# Minibinder design against AP-4-A phosphorylase

An arginine on a strand of AP-4-A phosphorylase, from Alphaproteobacteria, offered a binder both a positive charge and a backbone to pair with. The starting design, a 76-residue minibinder, met this site with its first helix and second strand. All structures and binding effects here are model predictions, and experiments might show otherwise.

Target sequence: MTCIFCAISSGEAPAYILCRNQYALAFLSLEGHPLIVPRCHLSGLNDLDDQTAAALFQMATKVSRALRATIGCEGINLILSDGVAAGQDVFHVHLNVKPRWNGDDVILRWDTSTAPEITRAELASALKKQLSTL

Starting binder: EIYLNHFEAQRFMAQLFDFLLDNLDFEVIDEIEVELKVWVLTGIFTLDGRRYSIRYVLTVDPDGKATPELEIERLN

Predicted structure:
């Protein structure tokens, strides 16, 4: 087994484990913020069933409350990178629970300009069609 | 007497969790480390149509002495 998150889940690699249930495990990243991963080796969002996806988010809300109470952060970013293009470097789903403070050194950047209305209308129509096939 | 360092206790708890989940029909099972070197595993499982709660607590004192506590209760 070559996945570090699987090794942490099985106890084969050390970590500061916070909690686990039958679907998910929370532990501290090397950077010091919580990570939440499925217990099963699932590479990306398309591999998550509804129950596992719900469990990840439910654990994130609990971890977020504990984090706020413990270190007093003023906000939380939940960050999941799916795919190389999004910066995924470990191909086992992991959800970052990143604490935030006003004026911290965290920068999130993308083009915030308003997309043309016709472009948005066409995308919405195409997405609705795809969602109806699910 | 059993003596465990933190990593050994963490590994034991992970392996116990997996063993229980693989061998019993749980509707819920959770495990947390509540204080440094105190693990609490709780769950509800069904066996032969009856529901049971389980609570397992592992405490490792500063000298490394591991003390387990197990409670199982029938809920119905």
């Amino acid at each position: 087994m070559t996945c570090i998150f699987c090794a942490i889940s099985s106890g084969e690699a050390p970590a500061y484990i916070l909690c686990r249930n039958q679907y998910a495990l929370a532990f501290l990243s090397l950077e010091g913020h919580p990570l939440i991963v499925p217990r099963c080796h699932l590479s990306g969002l398309n591999d998550l069933d509804d129950q596992t996806a719900a469990a990840l988010f439910q654990m994130a809300t609990k971890v977020s409350r504990a984090l706020r109470a413990t270190i007093g952060c003023e906000g939380i970013n939940l960050i999941l990178s799916d795919g190389v293009a999004a910066g995924q470097d470990v191909f086992h789903v992991h959800l970052n629970v990143k604490p935030r403070w006003n004026g911290d050194d965290v920068i999130l950047r993308w083009d915030t300009s308003t997309a043309p209305e016709i472009t948005r209308a066409e995308l919405a129509s195409a997405l609705k069609k795809q969602l109806s096939t699910l | 007497e059993i003596y465990l360092n933190h990593f050994e206790a963490q590994r034991f708890m992970a392996q116990l969790f997996d063993f229980l989940l693989d061998n019993l029909d749980f509707e819920v099972i959770d495990e947390i480390e509540v204080e440094l070197k105190v693990w609490v595993l709780t769950g509800i499982f069904t066996l032969d149509g009856r529901r049971y709660s389980i609570r397992y607590v592992l405490t490792v004192d500063p000298d490394g002495k591991a003390t387990p506590e197990l409670e199982i209760e029938r809920l119905n």

Each variant was made from, and compared with, the best design so far, called the template. Edits always refer to the binder.

Variant 1. In R11H+E27Q, helix residue Arg11 had packed on target Gly11, and strand residue Glu27 had grazed target Gln22. The pair was predicted to weaken binding greatly, and no reliable pose emerged. Histidine may have lacked the reach of arginine, though neither edit was tested alone.

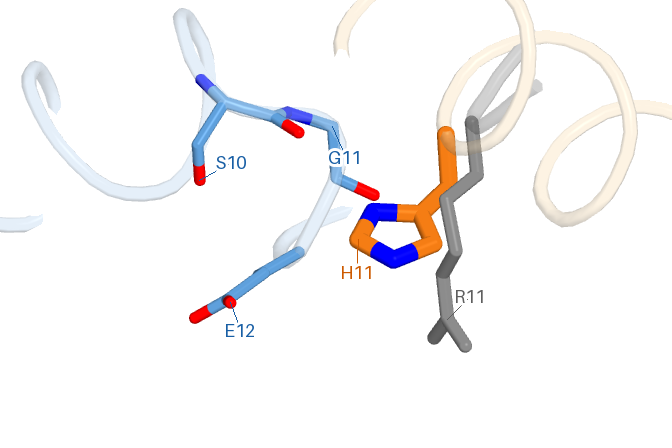
R11H near target Ser10, Gly11 and Glu12, with the old side chain in gray, the new one in orange and target residues in blue. The close-ups each come from a single predicted structure, whose polar contacts are dashed; the text follows the consensus of the predictions, so the two can differ.

Variant 2. F7R+Q10L+E33F changed helix residues Phe7, which lay on target Ala13 and Pro14, and Gln10, which hydrogen-bonded to the target's Ala15 backbone and packed on its Ile17. Strand residue Glu33 had skimmed target Ile17 and Leu18. Predicted binding was far worse, with the placement uncertain. Arginine may have suited the nonpolar patch poorly.

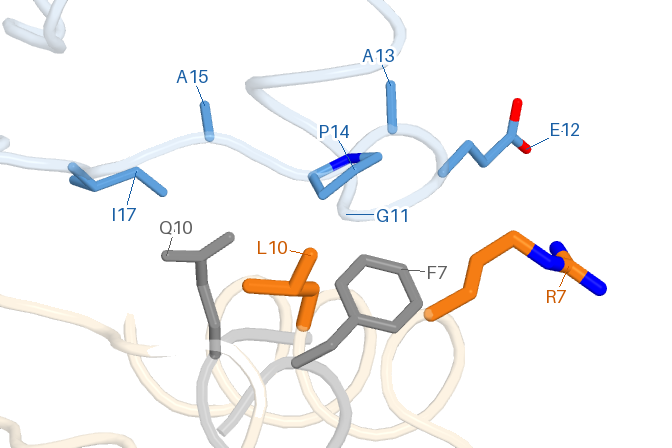
Q10L and F7R beside target Ala13, Pro14, Ala15 and Ile17.

Variant 3. Q10L+E27D+I32V altered Gln10 and Glu27 again, along with strand residue Ile32, which rested on target Cys19. The set was predicted to be tolerated, with no clear gain, and the template stayed. Leu10 lost the hydrogen bond, but Asp27 made a backbone hydrogen bond to target Gln22, Val32 still met Cys19, and binder His6 reached target Tyr16. Gains may have offset the loss.

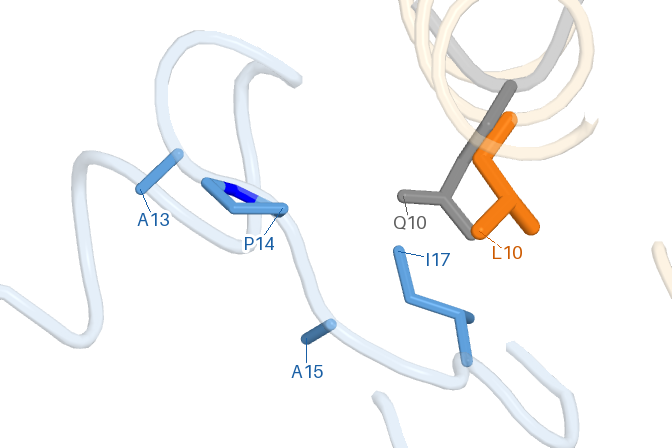
Q10L beside target Ala15 and Ile17.

Variant 4. F26H+I29S replaced loop residue Phe26, which had no steady target contact, and strand residue Ile29, which packed on target Gln22 and bonded to it through the backbone. The edits were predicted to diminish binding sharply, leaving no trustworthy pose. Serine retained the backbone groups, so lost side-chain packing was a plausible cause.

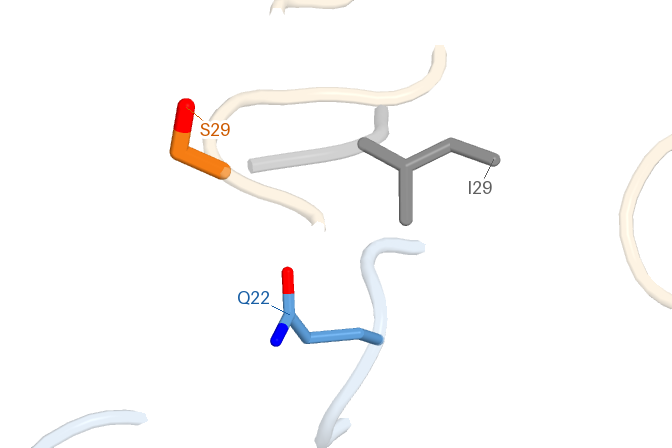
I29S near target Gln22, with the variant laid onto the template's pose.

Variant 5. F26W+I29V+E33F revisited the loop, the contact with target Gln22 and the light touch on target Ile17 and Leu18. This variant was predicted to bind worse, and its pose was unresolved. Even valine may have been too short at 29, although the new aromatic residues could also have been responsible.

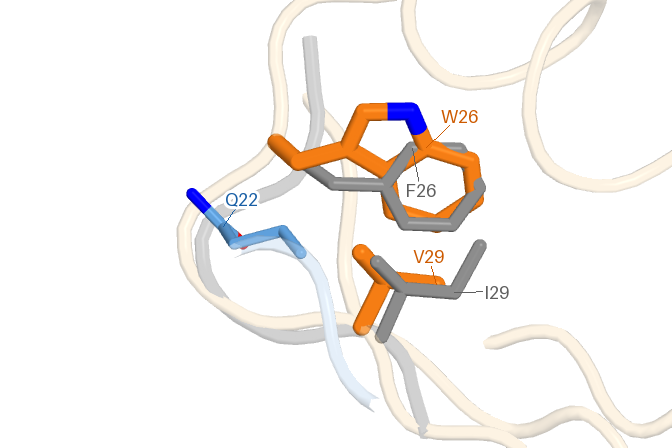
I29V and F26W near target Gln22.

Variant 6. In F17T+D18E+I32L, helix residue Phe17 had covered target Arg20, Asn21, Gln22 and Arg39. Its neighbor Asp18 had formed a salt bridge with Arg39, and Ile32 had touched target Cys19. The combination was predicted to be very damaging and gave no dependable pose. Threonine probably could not replace so broad an aromatic surface.

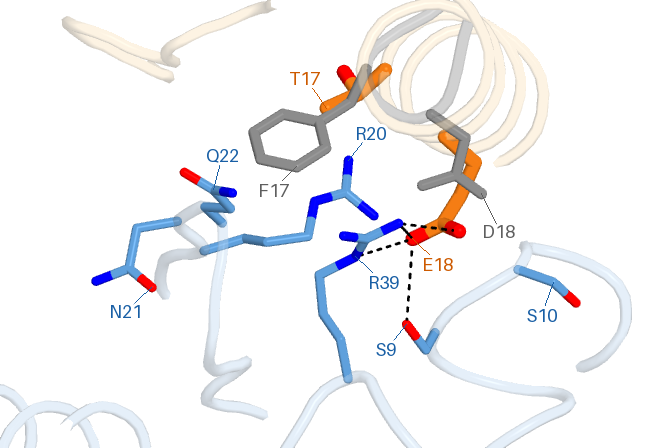
F17T and D18E facing target Arg20, Asn21, Gln22 and Arg39.

Variant 7. F7Y+A14E changed the ring on target Ala13 and Pro14 and the helix residue Ala14, which lightly touched target Ser9, Ser10, Gly11 and Arg20. Binding was predicted to weaken greatly, and the binder could not be placed reliably. Glutamate may have crowded a space that suited alanine.

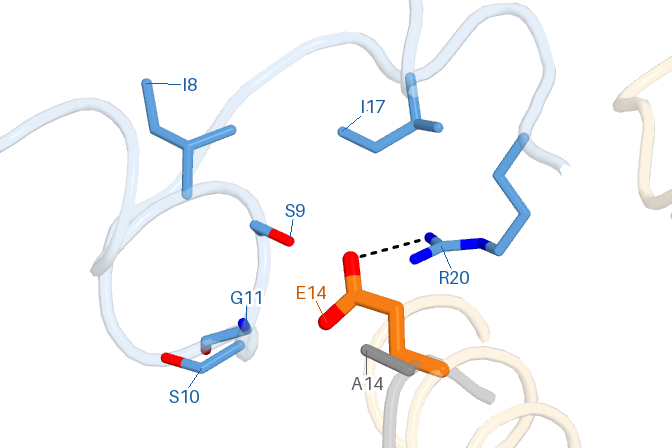
A14E among target Ser9, Ser10, Gly11 and Arg20.

Variant 8. Q10L+R11H+I32M altered the contacts with target Ala15 and Ile17, Gly11, and Cys19, respectively. The variant was predicted to bind far worse, again without a settled pose. Because Q10L had been tolerated in variant 3, suspicion fell more on the other edits.

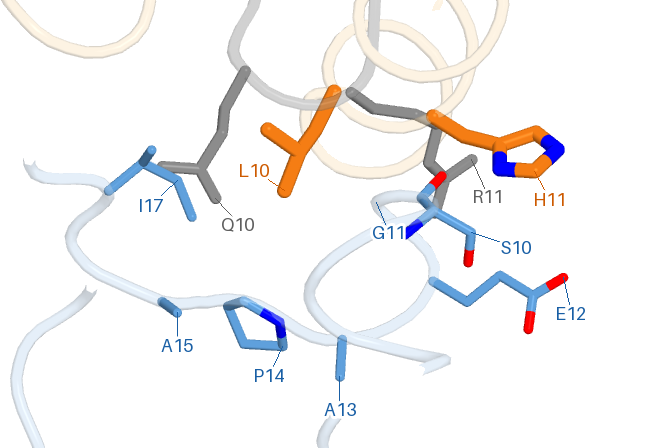
Q10L and R11H along the target segment from Ser10 to Ile17.

Variant 9. F7Y+E31D+E33K changed Phe7 and Glu33 together with strand residue Glu31, which met target Arg20 through backbone pairing, packing and a salt bridge. The edits were predicted to diminish binding, and the pose was uncertain. Aspartate kept the charge but perhaps fell short of the arginine.

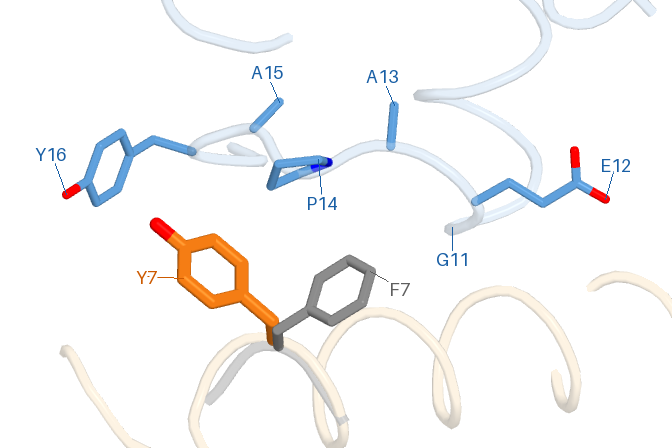
F7Y beside target Ala13, Pro14, Ala15 and Tyr16.

Variant 10. In N5D+Q15E+V57T, helix residue Gln15 had brushed target Ser10, while Asn5 in a loop and Val57 in the fourth strand had no steady target contact. The set was predicted to strengthen binding and became the template. The edited positions gained no contacts, but binder His6 reached target Tyr16, and binder Phe7 traded target Ala13 for Ala15 and Tyr16. The helix may have settled differently, though no single edit could be credited.

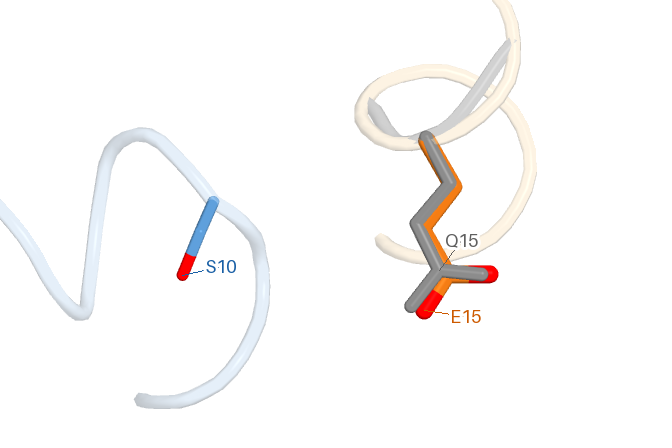
Q15E near target Ser10.

Variant 11. V28Y+L36P+L47H replaced strand residue Val28, which grazed target Gln22, and Leu36 and Leu47, in a loop and the third strand, which had no lasting target contact. These edits were predicted to be advantageous and were carried forward. Tyr28 still only grazed Gln22, and binder His6 lost target Tyr16, so the contacts did not explain the gain.

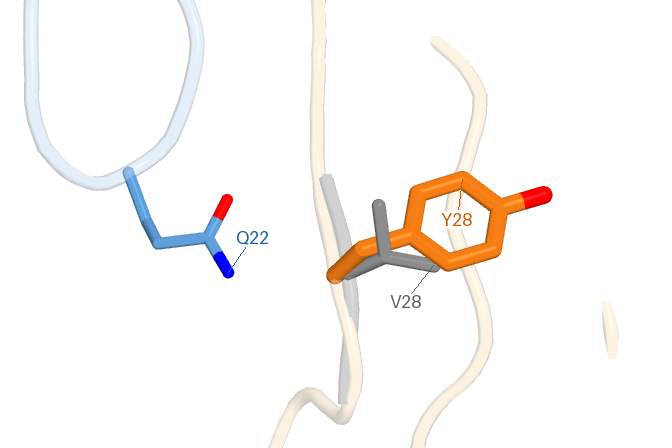
V28Y near target Gln22.

Variant 12. F7Y+D30S+E33W changed Phe7, now on target Pro14, Ala15 and Tyr16. Strand residues Asp30 and Glu33 had lightly touched target Arg20 and Asn21, and Leu18, respectively. The variant was predicted to bind worse. Ser30 packed on Asn21 and Trp33 paired with the Leu18 backbone, but Tyr7 kept only Pro14, and binder Ala14 lost its packing on target Ser10. Losses along the helix may have outweighed gains along the strand.

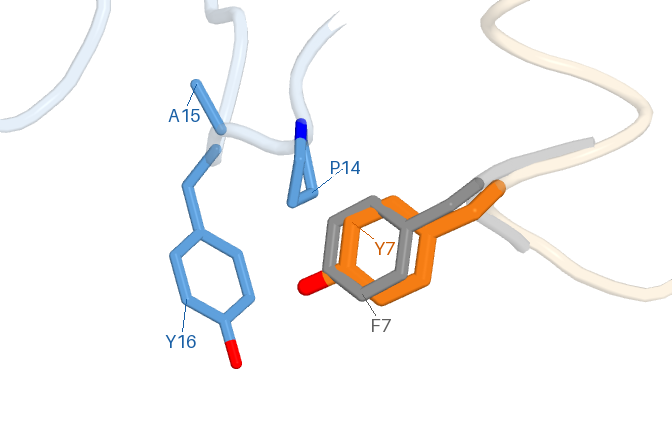
F7Y beside target Pro14, Ala15 and Tyr16.

Variant 13. In Q10N+L21E, Gln10 had hydrogen-bonded to the backbone of target Ala15 and Ile17, and helix residue Leu21 had packed on target Gln22. The pair was predicted to be severely damaging, and no credible pose remained. Asparagine may have been too short for those bonds, and glutamate put a charge into a packing position.

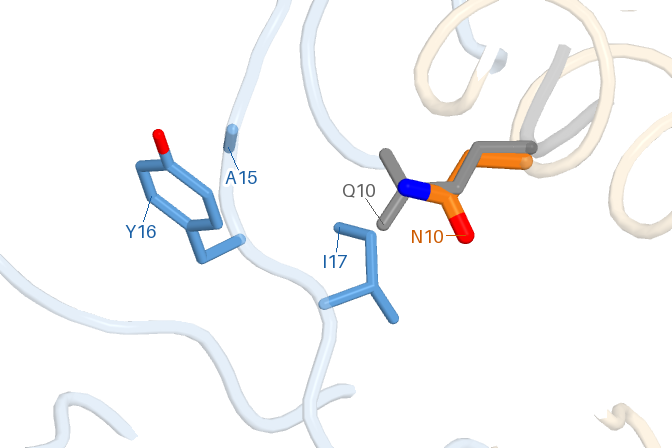
Q10N near target Ala15, Tyr16 and Ile17.

Variant 14. R11K+L21F+I29A altered Arg11, now against target Gly11 and Glu12, and Leu21 and Ile29, both against target Gln22. Predicted binding weakened greatly. Phe21 still packed on Gln22, but Ala29 lost its backbone bonds and most of its contact. Lys11 only skimmed the target loop, and binder Ala14 lost target Ser10. Both the strand and the helix appeared to loosen.

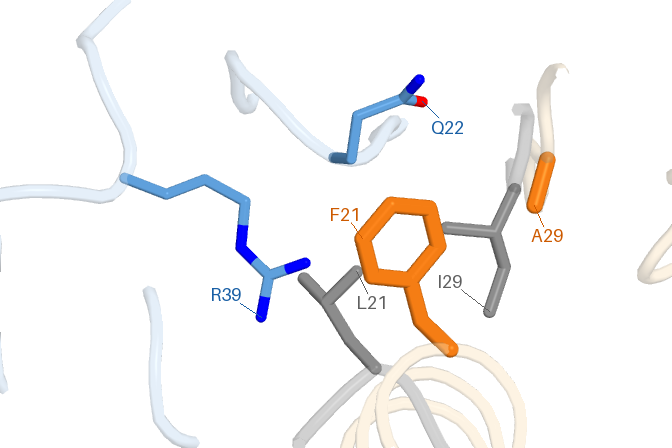
I29A and L21F near target Gln22 and Arg39.

Variant 15. R11V+I29A shortened the side chains on target Gly11 and Glu12 and on target Gln22. This was predicted to diminish binding drastically, with no reliable pose. Since Leu21 was intact, the edits at 11 and 29 evidently sufficed for a large loss, probably through reduced packing.

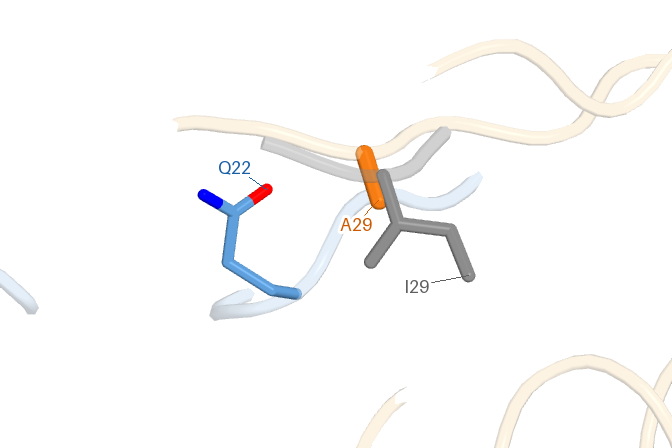
I29A near target Gln22.

Variant 16. In D30F+I32T, Asp30 had skimmed target Arg20 and Asn21, and Ile32 had packed on target Cys19. The pair was predicted to boost binding and became the template. Phe30 and Thr32 both packed on Cys19, and Thr32 hydrogen-bonded to the target's Leu18 backbone, although binder Ala14 lost its packing on target Ser10. Added nonpolar cover and a hydroxyl beside the target strand may both have helped.

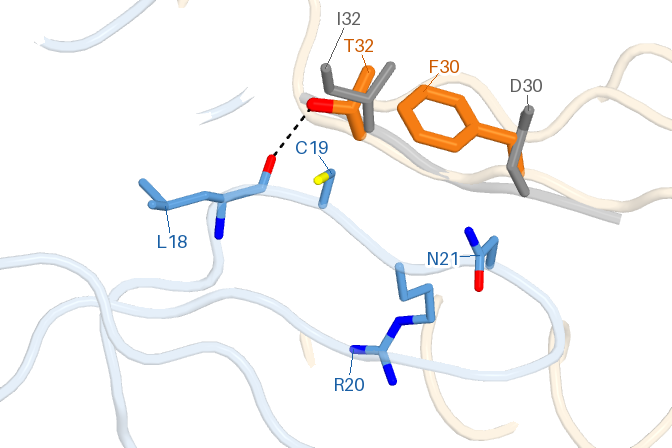
I32T and D30F along target Leu18, Cys19, Arg20 and Asn21.

Variant 17. A14Q+I29G+E31Y replaced the small residue near target Ser9 to Gly11, the isoleucine on target Gln22 and the salt-bridge partner of target Arg20. The variant was predicted to bind far worse, and its placement was doubtful. Glycine removed packing and tyrosine removed the charge pair, either of which could have unsettled the strand.

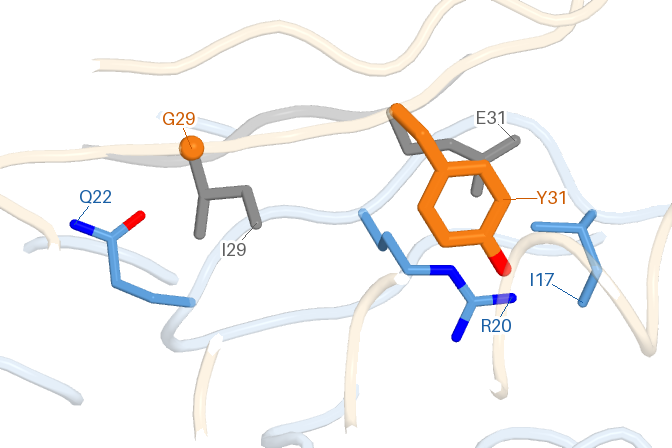
I29G and E31Y near target Ile17, Arg20 and Gln22, with the variant laid onto the template's pose.

The best design was variant 16, carrying N5D+Q15E+V28Y+D30F+I32T+L36P+L47H+V57T. It was predicted to bind far better than the starting design, with a confidently modelled interface.

Final binder: EIYLDHFEAQRFMAELFDFLLDNLDFEYIFETEVEPKVWVLTGIFTHDGRRYSIRYTLTVDPDGKATPELEIERLN

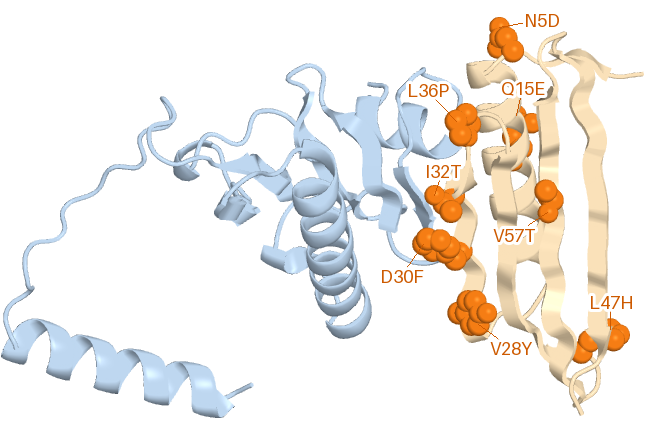
The final complex, with the target in pale blue, the binder in pale orange and side chains that differ from the start as orange spheres.

The predictions favored a binder strand running along target Leu18 to Gln22. It carried isoleucine at 29 against Gln22, glutamate at 31 against Arg20, and phenylalanine at 30 with threonine at 32 around Cys19. On the helix, they favored phenylalanine at 7 over target Pro14 to Tyr16 and arginine at 11 against target Gly11 and Glu12. Binder Phe17, Asp18 and Leu21 supplied an aromatic face, an acid and a nonpolar side chain for the target's Arg20 to Gln22 and Arg39. Gln10 bonded to the target backbone, though leucine was tolerated there in one combination.

The predictions disfavored smaller side chains at 29, replacements at 7, 11 or 31, and bulk at 14. Every gain came from positions with light or no target contact, or from position 32 with its packing preserved. Since edits always came in groups, each single-position preference remained an inference.